Biochemist: The target is a BFN domain-containing protein from a Candidatus Rokubacteria bacterium.

Target sequence: MDAPVSSKAAPAKMVHFLADLLTELRVPGTLVAVEVEDASYRVTLALAERGLAVYPLSAWDVSRSLRGDPAAREALGRTLARLVAGTAG

Starting nanobody: DVQLQESGGGLVQAGGSLRLSCAASGSVSSFIIMGWWRQAPGKEREFVARIHNGRDTLLADSVKGRFTISIDSAENTLALQMNRLKPEDTAVYYCFALTSESYWGQGTQVTVSS

The predicted pose of the binder on its target:
């Protein structure tokens, strides 16, 4: 799996945080990669029912959640749940 | 830089068992996620199992109840115990590890004969 030319690997603590959150949400799949691209994190997940896909997350939302903002963490969790359950609209 | 090397593949009769191991150049307990994937001829690589933070496990529905994923701290390896093997389990099995970057092994062949 090749990384896009314009993206960089995310810091390890961010990858750790997202992996923890996905496990907390009981996502039926696994985190494969987290890359930084401008104002977004590109999160690659392998889902039991849908295979491998890339989902964009706002860097703002992720950063606030990592810093312990409980409202931001809850909002990010709901965003991830919606993305995993279906196509984000 | 992380290097992963799988071992333990081979030929086994249906109903049999096999244990795969994956050695890593760093401590296996330091990876956020480690896991196993497999690829049968003509198919895309598919998820088999992962372990998160050395404790939280998830297995694909097709292997649940038959396979077990674990960390062997004493040997510094990731393991996949495969029981009640079926011909459909025939594939190249790849070790996977995630830090800030993702790493893949070269694969080990598992062949299940009827």

Structural biologist: All the structures and binding effects we discuss are computed predictions, not measurements.

Biochemist: What does I to H at position 32 of the binder do?

Structural biologist: The predicted effect is strongly negative. Both side chains lie against target H16 from CDR1, but binder D56 loses contact with target T23. That hardly explains so large a drop.

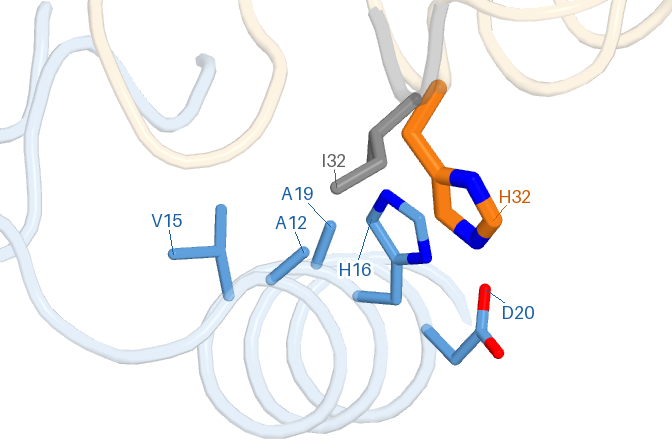
I to H at position 32 near target H16, with the old side chain gray, the new one orange and target residues blue. Dashes in these pictures mark polar contacts in a single prediction; the text goes by what most predictions agree on, which may be fewer bonds.

Biochemist: And H to Y at position 52, in CDR2?

Structural biologist: It comes out negative. Histidine hydrogen-bonds to target D20 and T23; tyrosine keeps D20 but trades T23 for the H16 backbone. Binder N53, D56 and L58 each lose a contact, suggesting that the larger ring unsettles the loop.

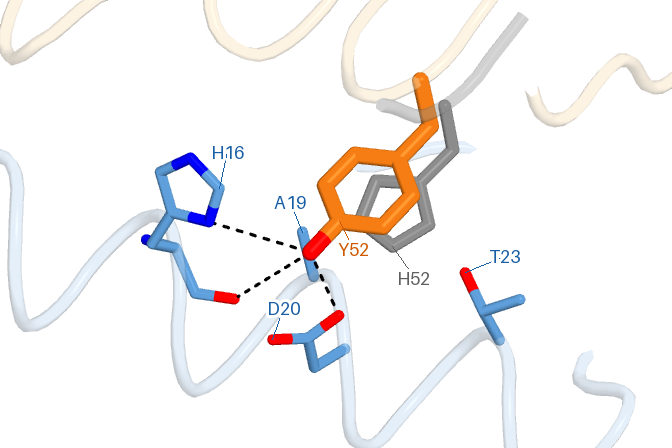
H to Y at position 52, with target H16, D20 and T23.

Biochemist: How about R to I at position 50, E to Y at 101 and S to R at 102?

Structural biologist: Strongly negative, with no reliable predicted pose. Binder R50 originally rests on target T30, while the other two only graze the target. No single substitution can be blamed.

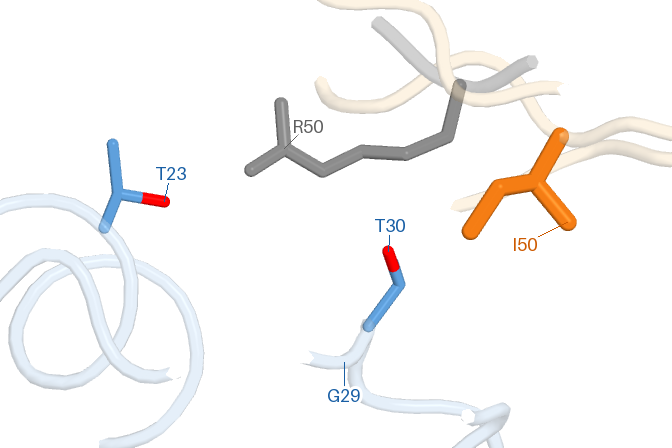
R to I at position 50, beside target G29 and T30.

Biochemist: What about I to L at position 32, S to T at 100 and E to R at 101?

Structural biologist: The prediction is negative. Leucine reaches target V15 and A19 as well as H16, threonine stays on A12, and arginine finds no steady partner. Meanwhile, binder W37 and L98 lose hydrophobic contacts with target V32 and V15, respectively.

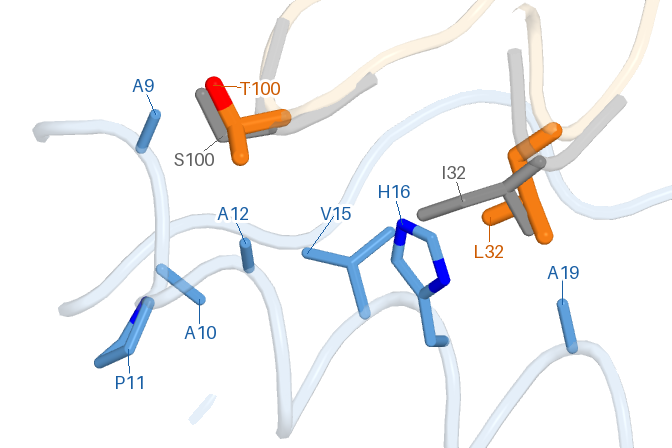
I to L at position 32 and S to T at 100, near target A12, V15 and H16.

Biochemist: And I to Q at position 32, H to I at 52 and S to M at 100?

Structural biologist: A large negative effect is predicted, and the binder's placement becomes uncertain. Isoleucine cannot make histidine's hydrogen bonds to target D20 and T23, which may contribute.

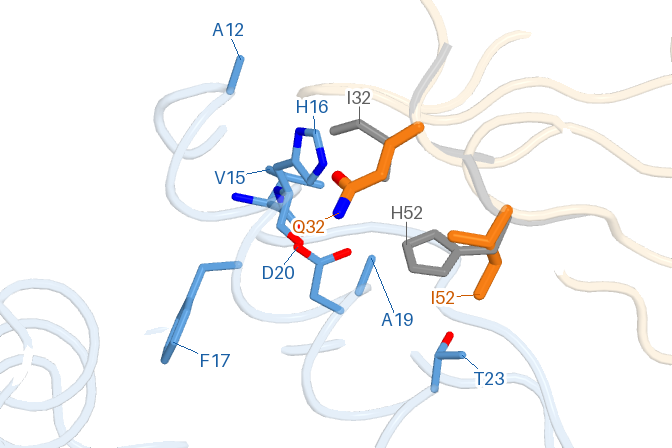
H to I at position 52 and I to Q at 32, overlaid on the earlier pose near target H16, D20 and T23.

Biochemist: What does S to T at position 100 do alone?

Structural biologist: Its predicted effect is negative. Either CDR3 residue sits against target A12, so the contacts leave this unexplained.

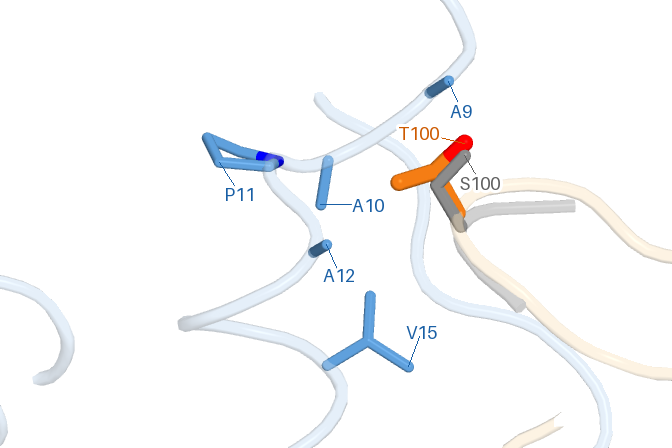
S to T at position 100, beside target P11 and A12.

Biochemist: Next door, T to N at position 99?

Structural biologist: The prediction is neutral. Both residues only brush target V15, although binder N53 loses its hydrogen bond to target D20. The starting design remains the incumbent.

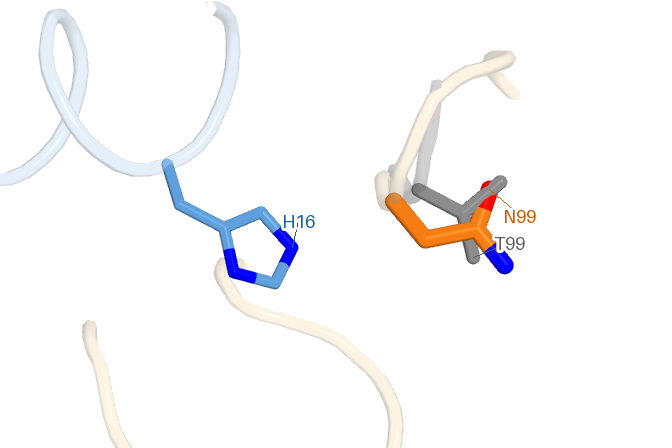
T to N at position 99, with target H16.

Biochemist: How does L to Y at position 58 fare?

Structural biologist: The predicted effect is positive, and this candidate becomes the incumbent. Like leucine, the CDR2 tyrosine covers target loop residues P28 and G29, and binder S102 gains a hydrogen bond to the target V32 backbone. A flat ring may sit well against proline and glycine.

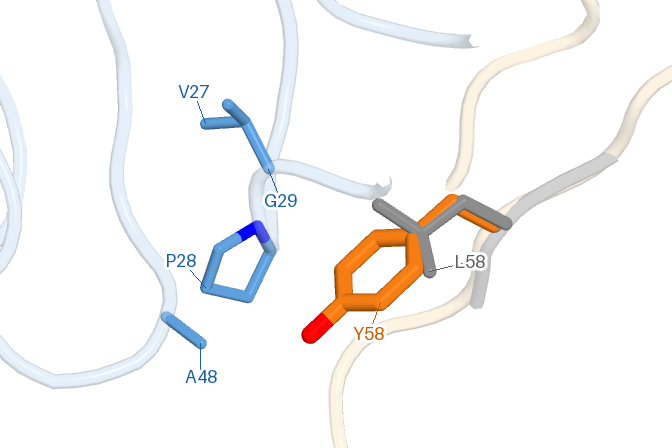
L to Y at position 58, against target P28 and G29.

Biochemist: With that carried forward, what about I to H at position 32?

Structural biologist: The effect is predicted to be negative. Histidine keeps the contact with target H16 and adds a hydrogen bond to it, while binder I33 reaches target A19. These gains do not explain the decline.

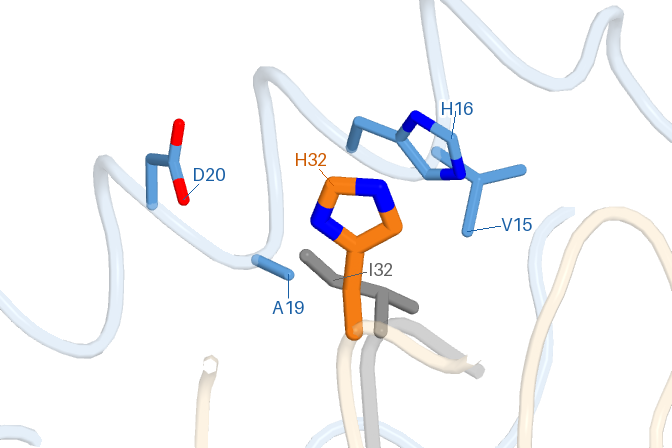
I to H at position 32, near target H16 and A19.

Biochemist: And Y to F at position 58?

Structural biologist: Essentially no change is predicted, so tyrosine stays. Phenylalanine keeps target P28 and G29 and adds A48, suggesting that the hydroxyl is dispensable.

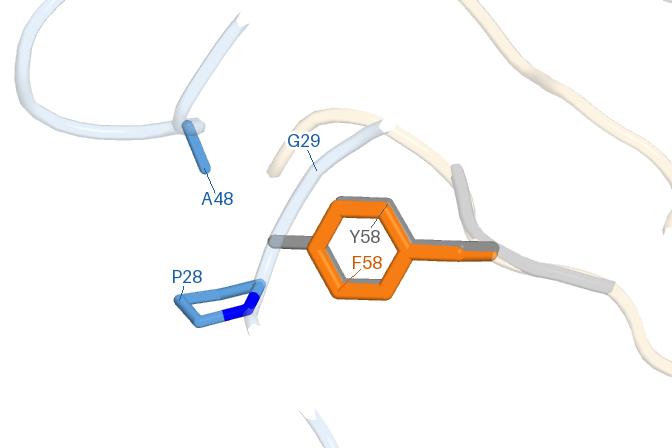
Y to F at position 58, with target P28, G29 and A48.

Biochemist: What happens with I to H at position 32, I to V at 33 and H to Y at 52?

Structural biologist: Together their predicted effect is positive, and all three enter the incumbent. Binder H32 now touches target A12 and V15 besides H16, and hydrogen-bonds to the A12 backbone. Valine keeps isoleucine's contact with target L31. Binder Y52 leaves target D20 and T23, lying on A19 and L31 and hydrogen-bonding to the L31 backbone.

Elsewhere, binder N53 gains a bond to the target H16 backbone and binder W37 reaches target T30, though binder S102 loses its bond. Perhaps the smaller valine makes room for tyrosine, but no candidate isolates that substitution.

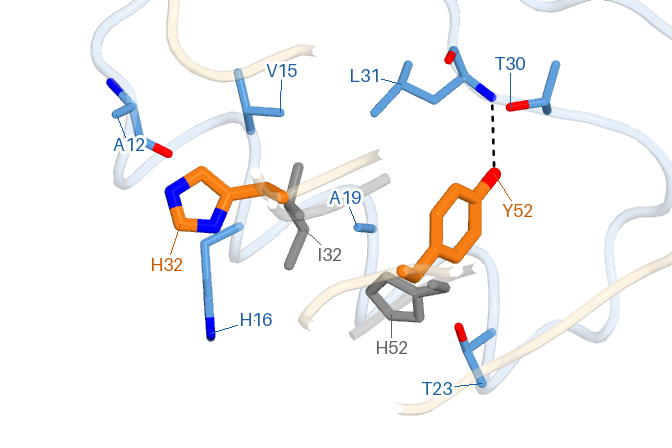
H to Y at position 52 and I to H at 32, with target A12, H16, A19 and L31.

Biochemist: From there, D to T at position 56, Y to W at 58 and S to M at 102?

Structural biologist: Sharply negative, with no dependable model of the complex. Binder D56 touches target T23 but sits near the like-charged D20. Any relief from removing that charge is apparently outweighed, possibly by bulk at the other two positions.

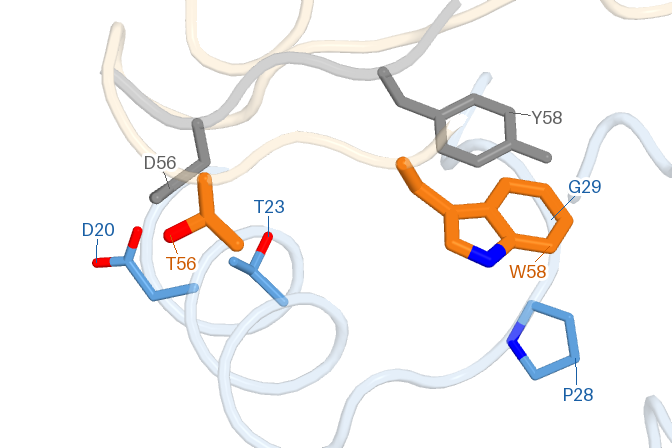
Y to W at position 58 and D to T at 56, near target D20, T23 and P28.

Biochemist: What about reverting Y to H at position 52?

Structural biologist: The predicted effect is strongly negative, and the pose becomes uncertain. The shorter histidine probably cannot reproduce tyrosine's bond to the target L31 backbone. Tyrosine is unfavorable in the starting design, so its value seems to depend on its neighbors.

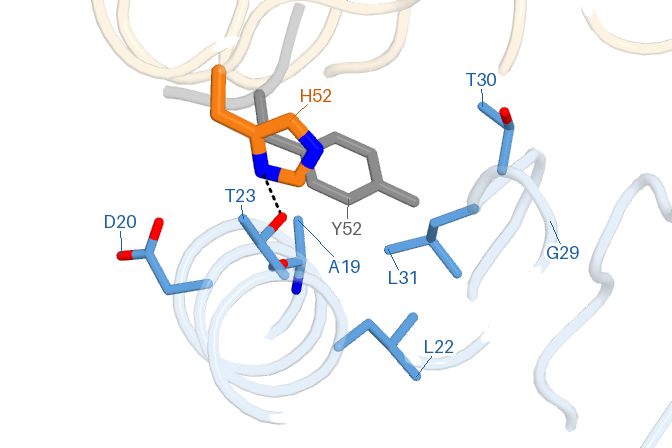
Y to H at position 52, beside target A19 and L31.

Biochemist: And L to P at position 98?

Structural biologist: Heavily negative, with no convincing predicted arrangement. This CDR3 leucine nestles among target V15, L31, V32 and A33. Proline offers less hydrophobic reach and constrains the backbone, and either could matter.

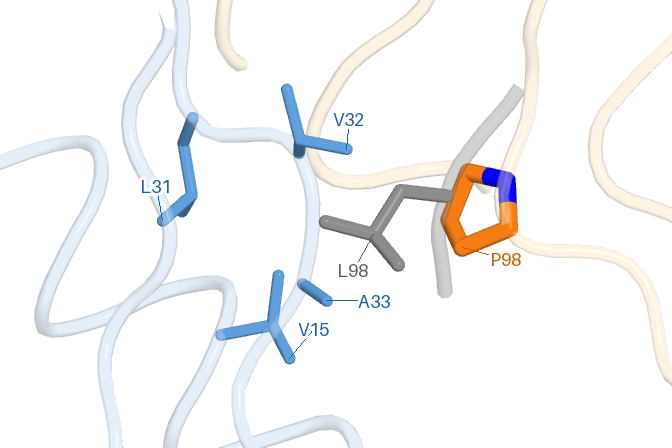
L to P at position 98, overlaid on the earlier pose near target V15, L31, V32 and A33.

Biochemist: What does reverting H to I at position 32 do?

Structural biologist: It is predicted to be neutral, so histidine stays. Isoleucine touches the same target A12, V15 and H16. The bonds from binder H32 and N53 to the target backbone disappear, while binder S100 gains one to target A10, perhaps compensating.

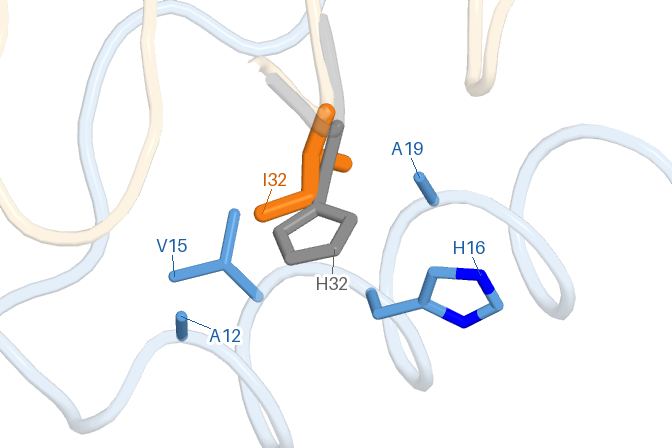
H to I at position 32, with target A12, V15 and H16.

Biochemist: How about S to N at position 102?

Structural biologist: The prediction is strongly negative, without a trustworthy pose. Serine only skims target V32, so the contacts say little; there may be no room for a larger residue.

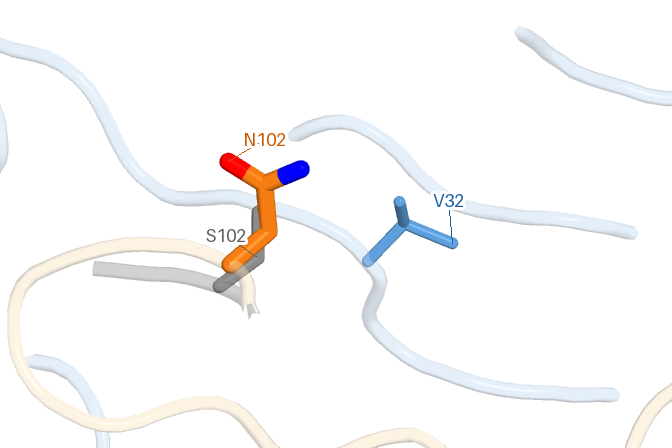
S to N at position 102, overlaid on the earlier pose beside target V32.

Biochemist: And Y to L at position 58?

Structural biologist: The predicted effect is neutral, and tyrosine is kept. Leucine covers the same target P28 and G29, so the ring's earlier advantage appears to depend on context.

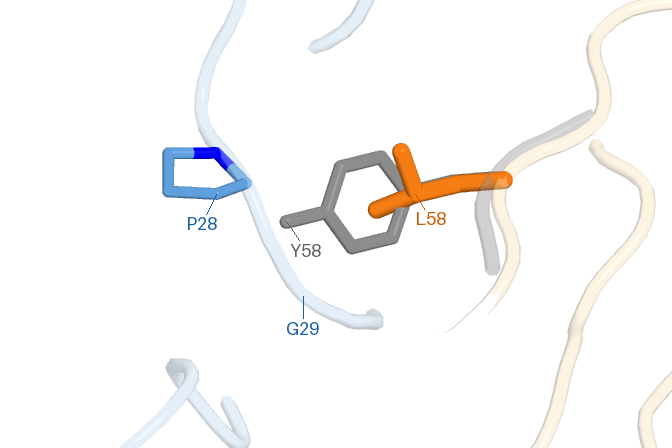
Y to L at position 58, against target P28 and G29.

Biochemist: What of T to V at position 99?

Structural biologist: The prediction hardly moves, and the incumbent stands. Both residues lie at the fringe of target A12 and V15. Binder S100 gains hydrogen bonds to the target backbone at A10 and A12, without evident benefit.

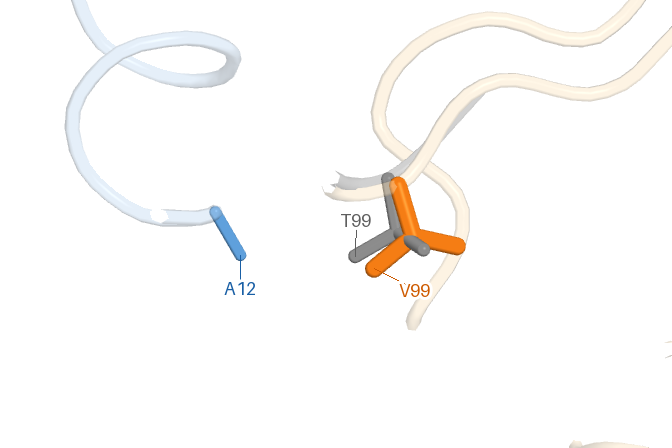
T to V at position 99, near target A12.

Biochemist: And V to R at position 33, N to S at 53 and S to P at 100?

Structural biologist: A large negative effect is predicted, with no settled pose. Arginine brings charge to where valine meets hydrophobic target L31, serine may miss asparagine's bonds to target H16 and D20, and proline could distort CDR3 where it grazes the target. Their contributions cannot be separated.

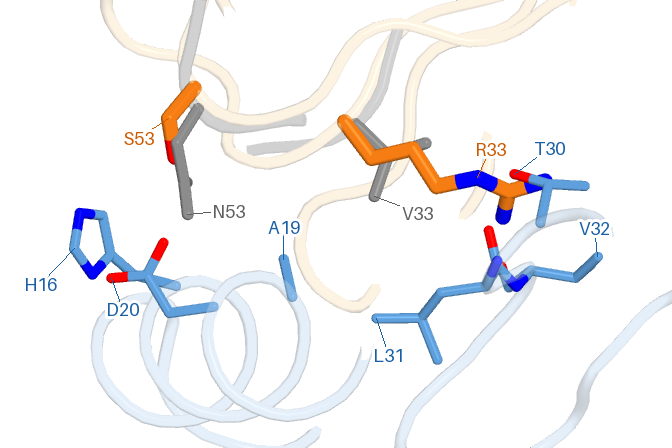
V to R at position 33 and N to S at 53, overlaid on the earlier pose near target H16, D20 and L31.

Biochemist: Which candidate is best overall?

Structural biologist: The one with I to H at position 32, I to V at 33, H to Y at 52 and L to Y at 58. Against the start, the predicted effect is strongly positive, and the interface is modelled with confidence.

Final sequence: DVQLQESGGGLVQAGGSLRLSCAASGSVSSFHVMGWWRQAPGKEREFVARIYNGRDTYLADSVKGRFTISIDSAENTLALQMNRLKPEDTAVYYCFALTSESYWGQGTQVTVSS

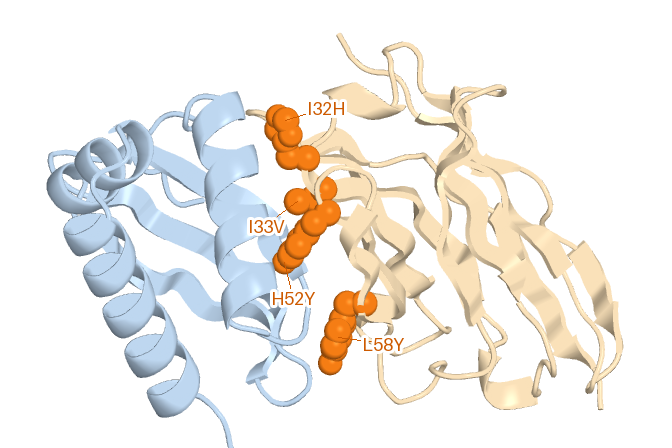
The final complex, with the target pale blue, the binder pale orange and side chains that differ from the start as orange spheres.

Biochemist: So what does this target want from a binder?

Structural biologist: The predictions favor hydrophobic cover for the target's T30 to A33 strand, supplied by binder V33, W37, F47, F96 and L98. They favor tyrosine at binder position 52 reaching that strand's backbone, at least alongside V33. In that setting, position 32 accepts histidine or isoleucine against the target helix, and 58 accepts tyrosine or leucine against the loop.

Polar contacts complete the modelled interface: binder R50 bonds to the target G29 backbone, binder N53 bonds to target H16 and D20, and binder R55 forms a salt bridge with that same aspartate.

The predictions disfavor proline at binder position 98, asparagine in place of the small serine at 102, and restoring histidine at 52 in the final design. They also favor judging neighboring substitutions together, since an extra hydrogen bond alone is a poor guide.